# Nanobody mutations at the surface of a bacterial four-helix bundle protein

Target sequence: MGDNSFKTFEDLQCWQACREVRLFIIDIVKSYPKEEKFSIVDNMKRAARSTTQNIAEGFGRFHYRENMQFCRISRGSLFELIDDLITSKDEGFISHENYQHGRDKISNALALLNGYISYLNRCIANNK

Starting nanobody (VHH): EVQLVESGGGLVQPGGSLTLSCAASGFTFSDDVMAWYRQAPGKKRELVAYIFDDGDTDYMDSVKGRFTISRDNAKNSVYLQMNSLRAEDTAVYYCAKGKGLGFFLLSKELDYWGQGTLVTVSS

Structure prediction before any mutation:
Amino acid sequence: MGDNSFKTFEDLQCWQACREVRLFIIDIVKSYPKEEKFSIVDNMKRAARSTTQNIAEGFGRFHYRENMQFCRISRGSLFELIDDLITSKDEGFISHENYQHGRDKISNALALLNGYISYLNRCIANNK
Amino acid sequence: EVQLVESGGGLVQPGGSLTLSCAASGFTFSDDVMAWYRQAPGKKRELVAYIFDDGDTDYMDSVKGRFTISRDNAKNSVYLQMNSLRAEDTAVYYCAKGKGLGFFLLSKELDYWGQGTLVTVSS
Repeated sequence: MGDNSFKTFEDLQCWQACREVRLFIIDIVKSYPKEEKFSIVDNMKRAARSTTQNIAEGFGRFHYRENMQFCRISRGSLFELIDDLITSKDEGFISHENYQHGRDKISNALALLNGYISYLNRCIANNK
Repeated sequence: EVQLVESGGGLVQPGGSLTLSCAASGFTFSDDVMAWYRQAPGKKRELVAYIFDDGDTDYMDSVKGRFTISRDNAKNSVYLQMNSLRAEDTAVYYCAKGKGLGFFLLSKELDYWGQGTLVTVSS
């Protein structure tokens, strides 16, 4: 019990994986055309920040079901970023190499986030 | 004391198969989440697959359909069946364990790791 306690959402692997996605997205959009600053760049920054922010907000909620609902919102933002990366590749804003790096980071984040969501769903079921 | 011992690594040709095993001792196997991670040279350790005590699983997209994780609680063992192996699957594979939420901590801070088993996919 006390051997493995953690203190905050920062200890969650899914949050850390989303943080790596967010950092990657924030970095690559710096090279996008200036014309995109208030269009796809703004949208990608919003979605990237949503991935970590919703995990953190869910962690702060009292009920497992509320926590899980916020994690599902974070998952939705990860899929939005997949679409944004596809768009960025199609419009020539990023290289194929950077596209693939982004997809790999999001895949890792999705796997960990799905695991956490599954854990929360089990907690909900066991408390009934 | 918790111990995790991986085995089954080796050299295999592309398209080949291997089964990795992880023998666990020193804890109640059915209470924990078990996972396989891998680390290729010069890369960060990454999640491959995990399995809950009731058999729920998930996988990285890059291995879905090719890899299957399973567990035998009576033998305190976890397995990774790897099929259709590719050069990019070359890595040291690690078995890992978390208690309750421990699986979801940073990988450096996971409760317990094995020493790893090397898988090399080369023609």

The target was a bacterial four-helix bundle protein, and the mostly helical site spanned roughly its residues 6–20 and 107–122. Numbering is sequential along each chain, with no antibody scheme applied.

In the nanobody's CDR3, Phe104 and Leu106 made backbone-to-backbone hydrogen bonds with target Gln13 and Asp11, and the Phe104 ring lay against target Gly115, Tyr116 and Tyr119. CDR2 met target Arg122 with Phe52 and the acids Asp53, Asp54 and Asp56. All structures and binding effects here were computed from modelled interfaces rather than measured.

## Variant 1

p.Phe52Gln + p.Tyr59Leu + p.Leu105Phe weakened predicted binding. Binder Phe52 had rested on target Ser118 and Arg122, Tyr59 in CDR2 had grazed target Ala111, and Leu105 in CDR3 had touched target Phe6 and Asp11. The variant could not be placed reliably, so its contacts were unknown. Trading a flat ring beside arginine for a flexible amide was one plausible cost.

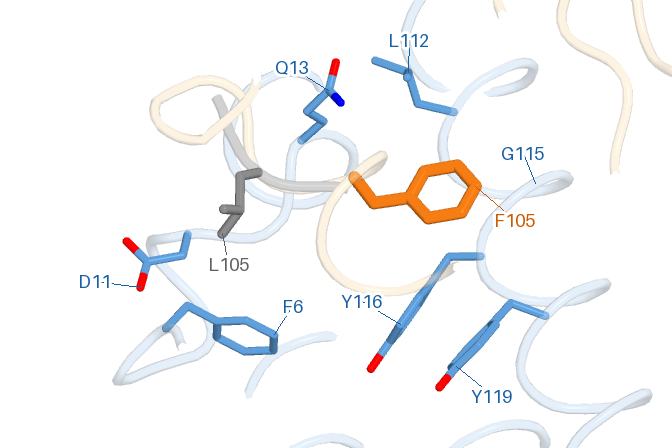
p.Leu105Phe overlaid on the earlier pose, with the old side chain gray, the new one orange, and target residues including Phe6, Asp11 and Gln13 blue. In every panel, a dashed line is a polar contact in that particular model; the text goes by what most predictions agree on, which may be fewer bonds.

## Variant 2

The model said p.Asp56Lys + p.Phe103Tyr + p.Ser107Ile greatly weakened the interface, and no dependable pose emerged. Binder Asp56 had formed a salt bridge with target Arg122, so lysine probably turned attraction into repulsion. In CDR3, Phe103 had bonded to target Gln13 through its backbone and binder Ser107 had no lasting contact, though either mutation could have disturbed the loop.

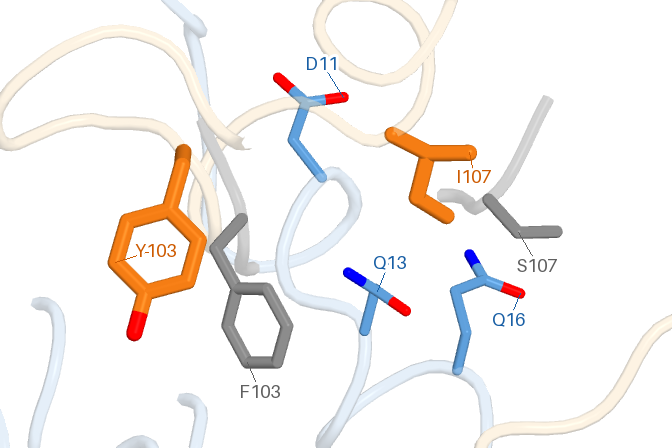
p.Ser107Ile and p.Phe103Tyr overlaid on the earlier pose, with target Asp11, Gln13 and Gln16.

## Variant 3

When it came to p.Leu101Tyr + p.Phe104Ile + p.Ser107Ala, predicted binding got much worse. In CDR3, Leu101 had touched target Phe6 and Tyr119, while Phe104 covered target Gly115 and the nearby tyrosines. Glycine leaves a flat opening on a helix that a ring can fill, and branched isoleucine may have fitted it poorly. With the new pose uncertain, no single mutation could be blamed.

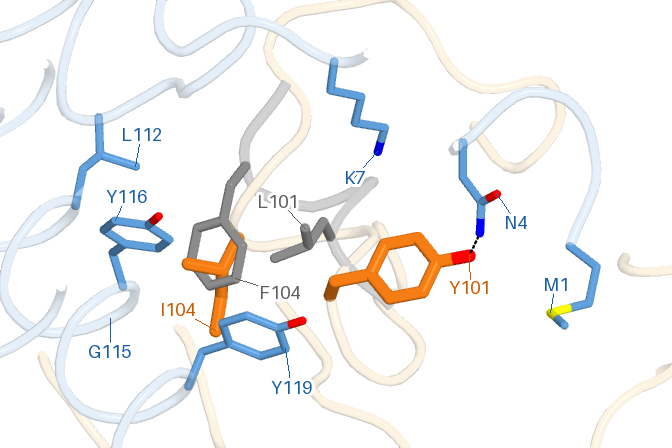
p.Phe104Ile and p.Leu101Tyr with target Gly115, Tyr116 and Tyr119.

## Variant 4

With p.Phe52Asn + p.Leu101Gly + p.Leu105Tyr, the binder was expected to bind far less tightly. It lost the ring facing target Arg122 and the leucine facing target Tyr119, while gaining bulk near target Asp11. Glycine may also have loosened CDR3, but there was no trustworthy pose to check. The starting design remained the current lead.

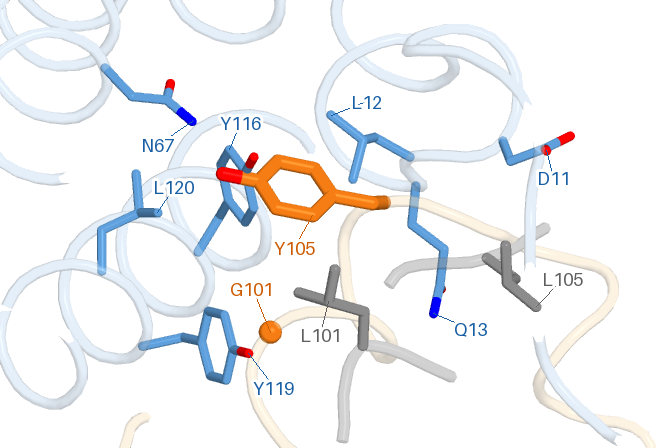
p.Leu105Tyr and p.Leu101Gly overlaid on the earlier pose, with target Asp11, Gln13 and Tyr119.

## Variant 5

p.Leu106Val + p.Lys108Ala + p.Glu109Leu improved predicted binding, and these CDR3 mutations were carried forward. Binder Val106 kept the backbone bond to target Asp11 while its packing shifted from target Gln16 to Gln13. Binder Leu109 brushed Gln13, where glutamate had made no steady contact, and position 108 stayed out of contact.

Binder Ser107 also gained hydrogen bonds to target Asp11, although binder Leu105 lost its bond to Gln13. The loop may have settled better as a whole.

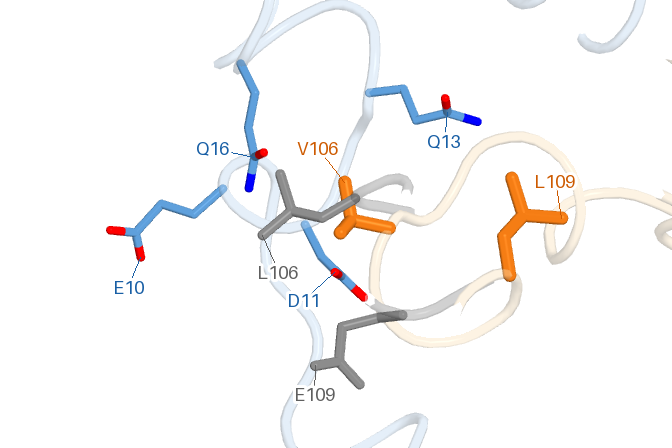
p.Leu106Val and p.Glu109Leu with target Glu10, Asp11, Gln13 and Gln16.

## Variant 6

According to the model, p.Tyr50Trp + p.Phe104Arg + p.Leu109Glu severely weakened the interface, leaving no reliable placement. Tyr50 in CDR2 and Phe104 in CDR3 had both lain against target Gly115. Tryptophan could have crowded that spot, and arginine would have brought a charge into an aromatic patch. Binder position 109 also gave up the leucine that had grazed target Gln13.

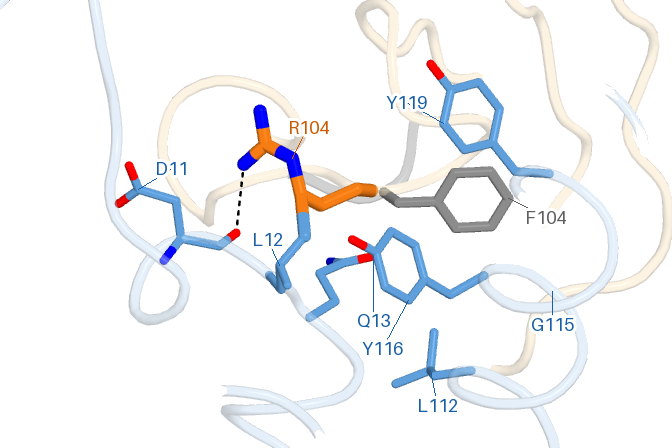
p.Phe104Arg with target Gln13, Gly115, Tyr116 and Tyr119.

## Variant 7

As for p.Val106Ile + p.Leu109Lys + p.Leu110Glu, computed binding got worse. In CDR3, Ile106 kept its backbone bond and added contact with target Gln16, Lys109 no longer reached target Gln13, and position 110 had no steady contact either way. Binder Leu101 picked up target Tyr116, but binder Ser107 lost its hydrogen bonds to target Asp11, which may have outweighed the added packing.

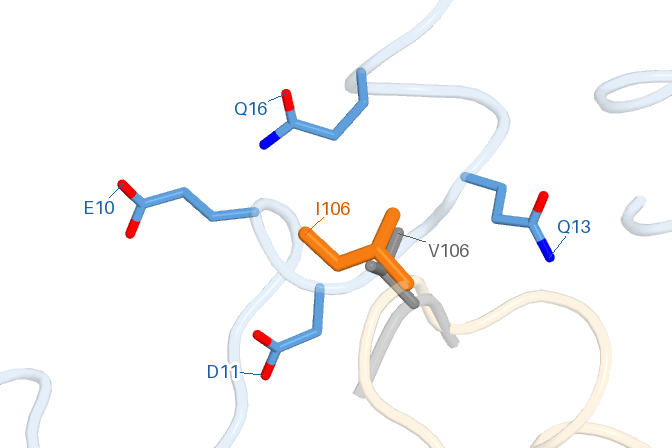
p.Val106Ile with target Glu10, Asp11, Gln13 and Gln16.

## Variant 8

With p.Val33Ile + p.Thr57Ser + p.Gly102Glu, the binder was expected to bind more tightly, and this became the current lead. These positions, in CDR1, CDR2 and CDR3 respectively, made no persistent target contact before or after, so the effect was presumably indirect.

Binder Phe52 gained packing against target Tyr119, as did binder Val106 against target Asp11, and binder Leu105 recovered its bond to target Gln13. Losses included binder Ser107's backbone bond to Asp11. Replacing glycine might have stiffened CDR3, but that mutation was not isolated.

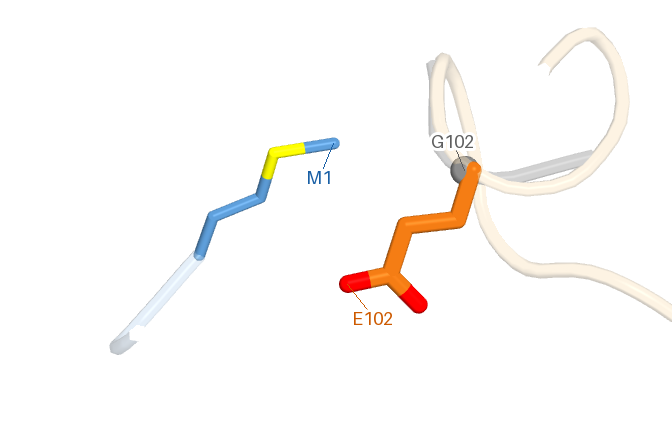
p.Gly102Glu with target Met1.

## Variant 9

p.Glu102Asp + p.Val106Ile + p.Leu109Glu sharply weakened predicted binding. Binder Asp102 stayed out of contact and Ile106 kept all of valine's partners. Binder Leu109, by now packed against target Gln13, lost that contact as glutamate. An acid there might also have been repelled by target Glu10 and Asp11, though the contacts alone hardly explained so large a drop.

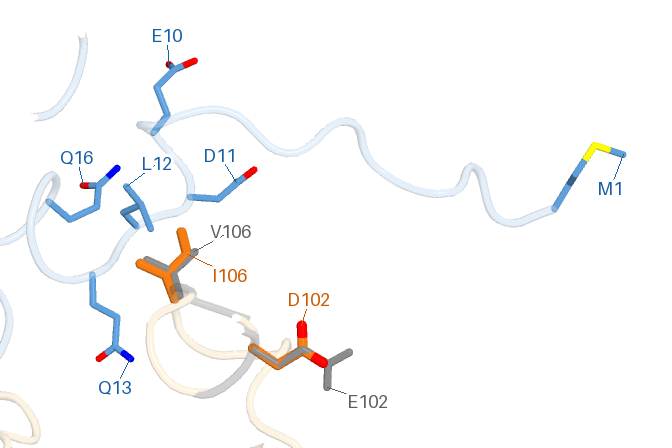
p.Val106Ile and p.Glu102Asp with target Met1, Asp11, Gln13 and Gln16.

## Variant 10

Modelling indicated that p.Phe52Ile + p.Asp54Asn + p.Phe104Lys left the interface far weaker, with no convincing pose. CDR2 lost both a ring and a negative charge beside target Arg122. In CDR3, lysine replaced the ring over target Gly115, Tyr116 and Tyr119, where burying a charge would probably be costly. Damage at either patch could have explained the result.

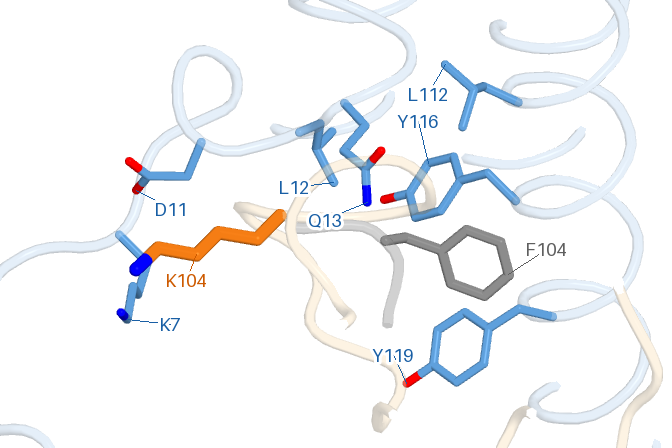
p.Phe104Lys overlaid on the earlier pose, with target Gln13, Tyr116 and Tyr119.

## Variant 11

When it came to p.Val106Ile alone, predicted binding stayed about where it was, and valine was retained. Both residues bonded to the target Asp11 backbone and touched target Asp11, Gln13 and Gln16. The extra carbon seemed harmless, which pointed toward the accompanying mutations in variants 7 and 9. Both had put a charge at binder position 109.

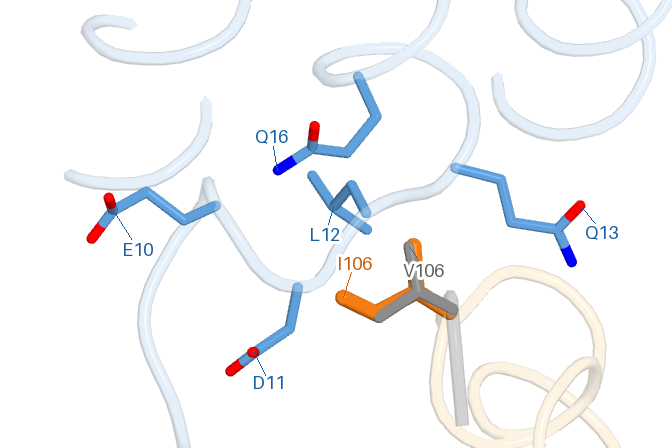
p.Val106Ile with target Asp11, Leu12, Gln13 and Gln16.

## Variant 12

With p.Leu105Val + p.Val106Ser + p.Leu109Lys, the binder was expected to bind less tightly. Binder Val105 kept leucine's contacts and added target Phe6. Binder Ser106 held the backbone bond but exchanged its packing for a hydrogen bond to target Gln16, and binder Lys109 moved from target Gln13 to Ser5. Binder Phe52 also lost target Tyr119. The new contacts apparently did not repay the lost nonpolar cover around Gln13.

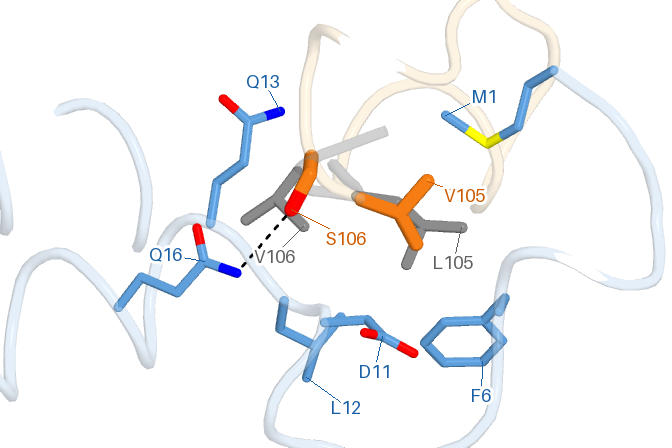
p.Leu105Val and p.Val106Ser with target Phe6, Asp11, Gln13 and Gln16.

## Variant 13

p.Leu101Phe + p.Glu102Leu + p.Leu105Val had essentially no effect on predicted binding, so the current lead stood. The larger binder Phe101 reached target Leu12 and Tyr116 as well as Tyr119, and binder Ser107 gained hydrogen bonds to target Asp11. However, binder Val105 and Leu109 both lost contact with target Gln13, while position 102 remained free. Gains and losses may have cancelled.

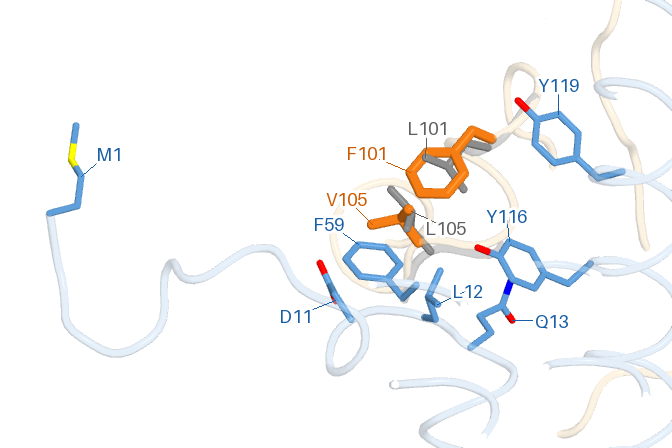
p.Leu101Phe and p.Leu105Val with target Asp11, Leu12, Tyr116 and Tyr119.

## Variant 14

The model said p.Phe52Asn + p.Phe103Asn + p.Leu105Asp weakened the interface drastically, and it could not position the binder with confidence. All were swaps from hydrophobic to small polar side chains. Removing the ring against target Ser118, Tyr119 and Arg122 probably cost packing, and binder Asp105 would have put a like charge beside target Asp11.

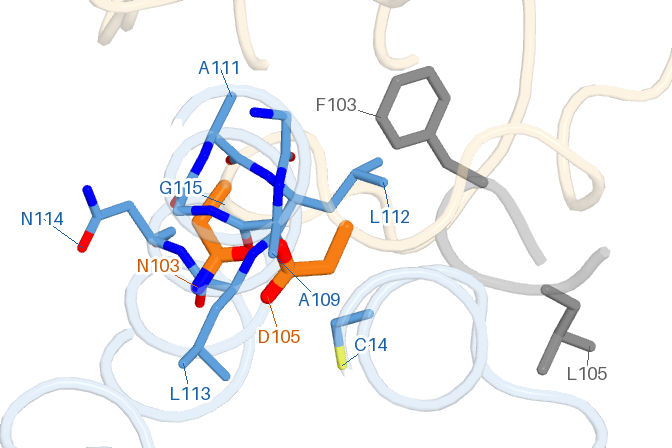
p.Leu105Asp and p.Phe103Asn overlaid on the earlier pose, with target Asn108, Ala111, Leu112 and Gly115.

## Variant 15

As for p.Leu110Glu, predicted binding got better, and the mutation was kept. Neither residue at this CDR3 position contacted the target steadily. Binder Leu101 and Ser107 gained backbone hydrogen bonds to target Tyr119 and Asp11, while binder Tyr50 and Leu105 lost bonds to target Gly115 and Gln13.

That exchange offered no clear explanation, though glutamate may have favored a useful loop shape. The result also made binder Lys109 the likeliest problem in variant 7.

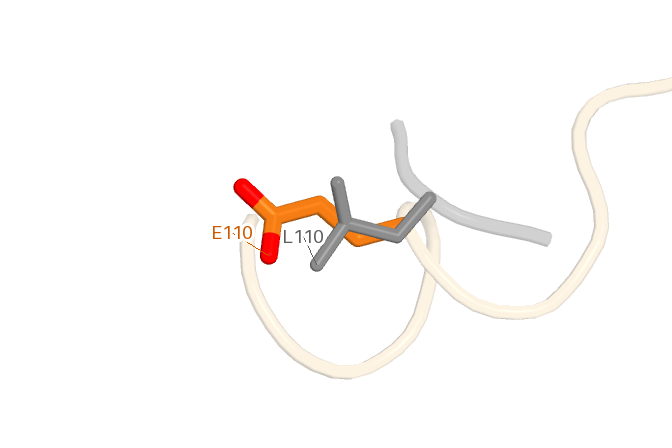
p.Leu110Glu, with no target residue near enough to be drawn.

## The resulting design

Best sequence overall: EVQLVESGGGLVQPGGSLTLSCAASGFTFSDDIMAWYRQAPGKKRELVAYIFDDGDSDYMDSVKGRFTISRDNAKNSVYLQMNSLRAEDTAVYYCAKGKGLEFFLVSALEDYWGQGTLVTVSS

It carried p.Val33Ile + p.Thr57Ser + p.Gly102Glu + p.Leu106Val + p.Lys108Ala + p.Glu109Leu + p.Leu110Glu. Its interface was modelled with confidence, and its predicted binding was far better than the starting design's.

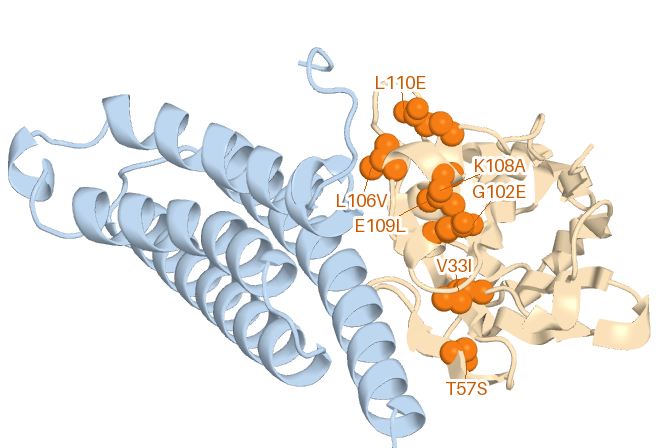
The whole final complex, with the target pale blue, the binder pale orange and the mutated side chains as orange spheres.

## What the predictions favored

The predictions favored a CDR3 backbone paired with target Asp11 and Gln13, supported by hydrogen bonds from binder Ser107 to target Lys7 and Asp11. Valine or isoleucine suited binder position 106, and leucine suited 109. Among positions without direct contact, only Glu110 showed a benefit on its own.

The best designs kept aromatic binder Tyr50 and Phe104 over target Gly115, hydrophobic residues at binder 101 and 105, and binder Phe52, Asp54 and Asp56 around target Arg122. Framework Tyr37, Lys44 and Leu47, never varied, met target Gln13, Glu20 and Leu112 respectively.

The changes to avoid, all inferred from combined mutations, were losing the binder's rings at 52 or 104, removing its acids at 54 or 56, putting small polar residues at 105 or 106, and placing either charge at 109.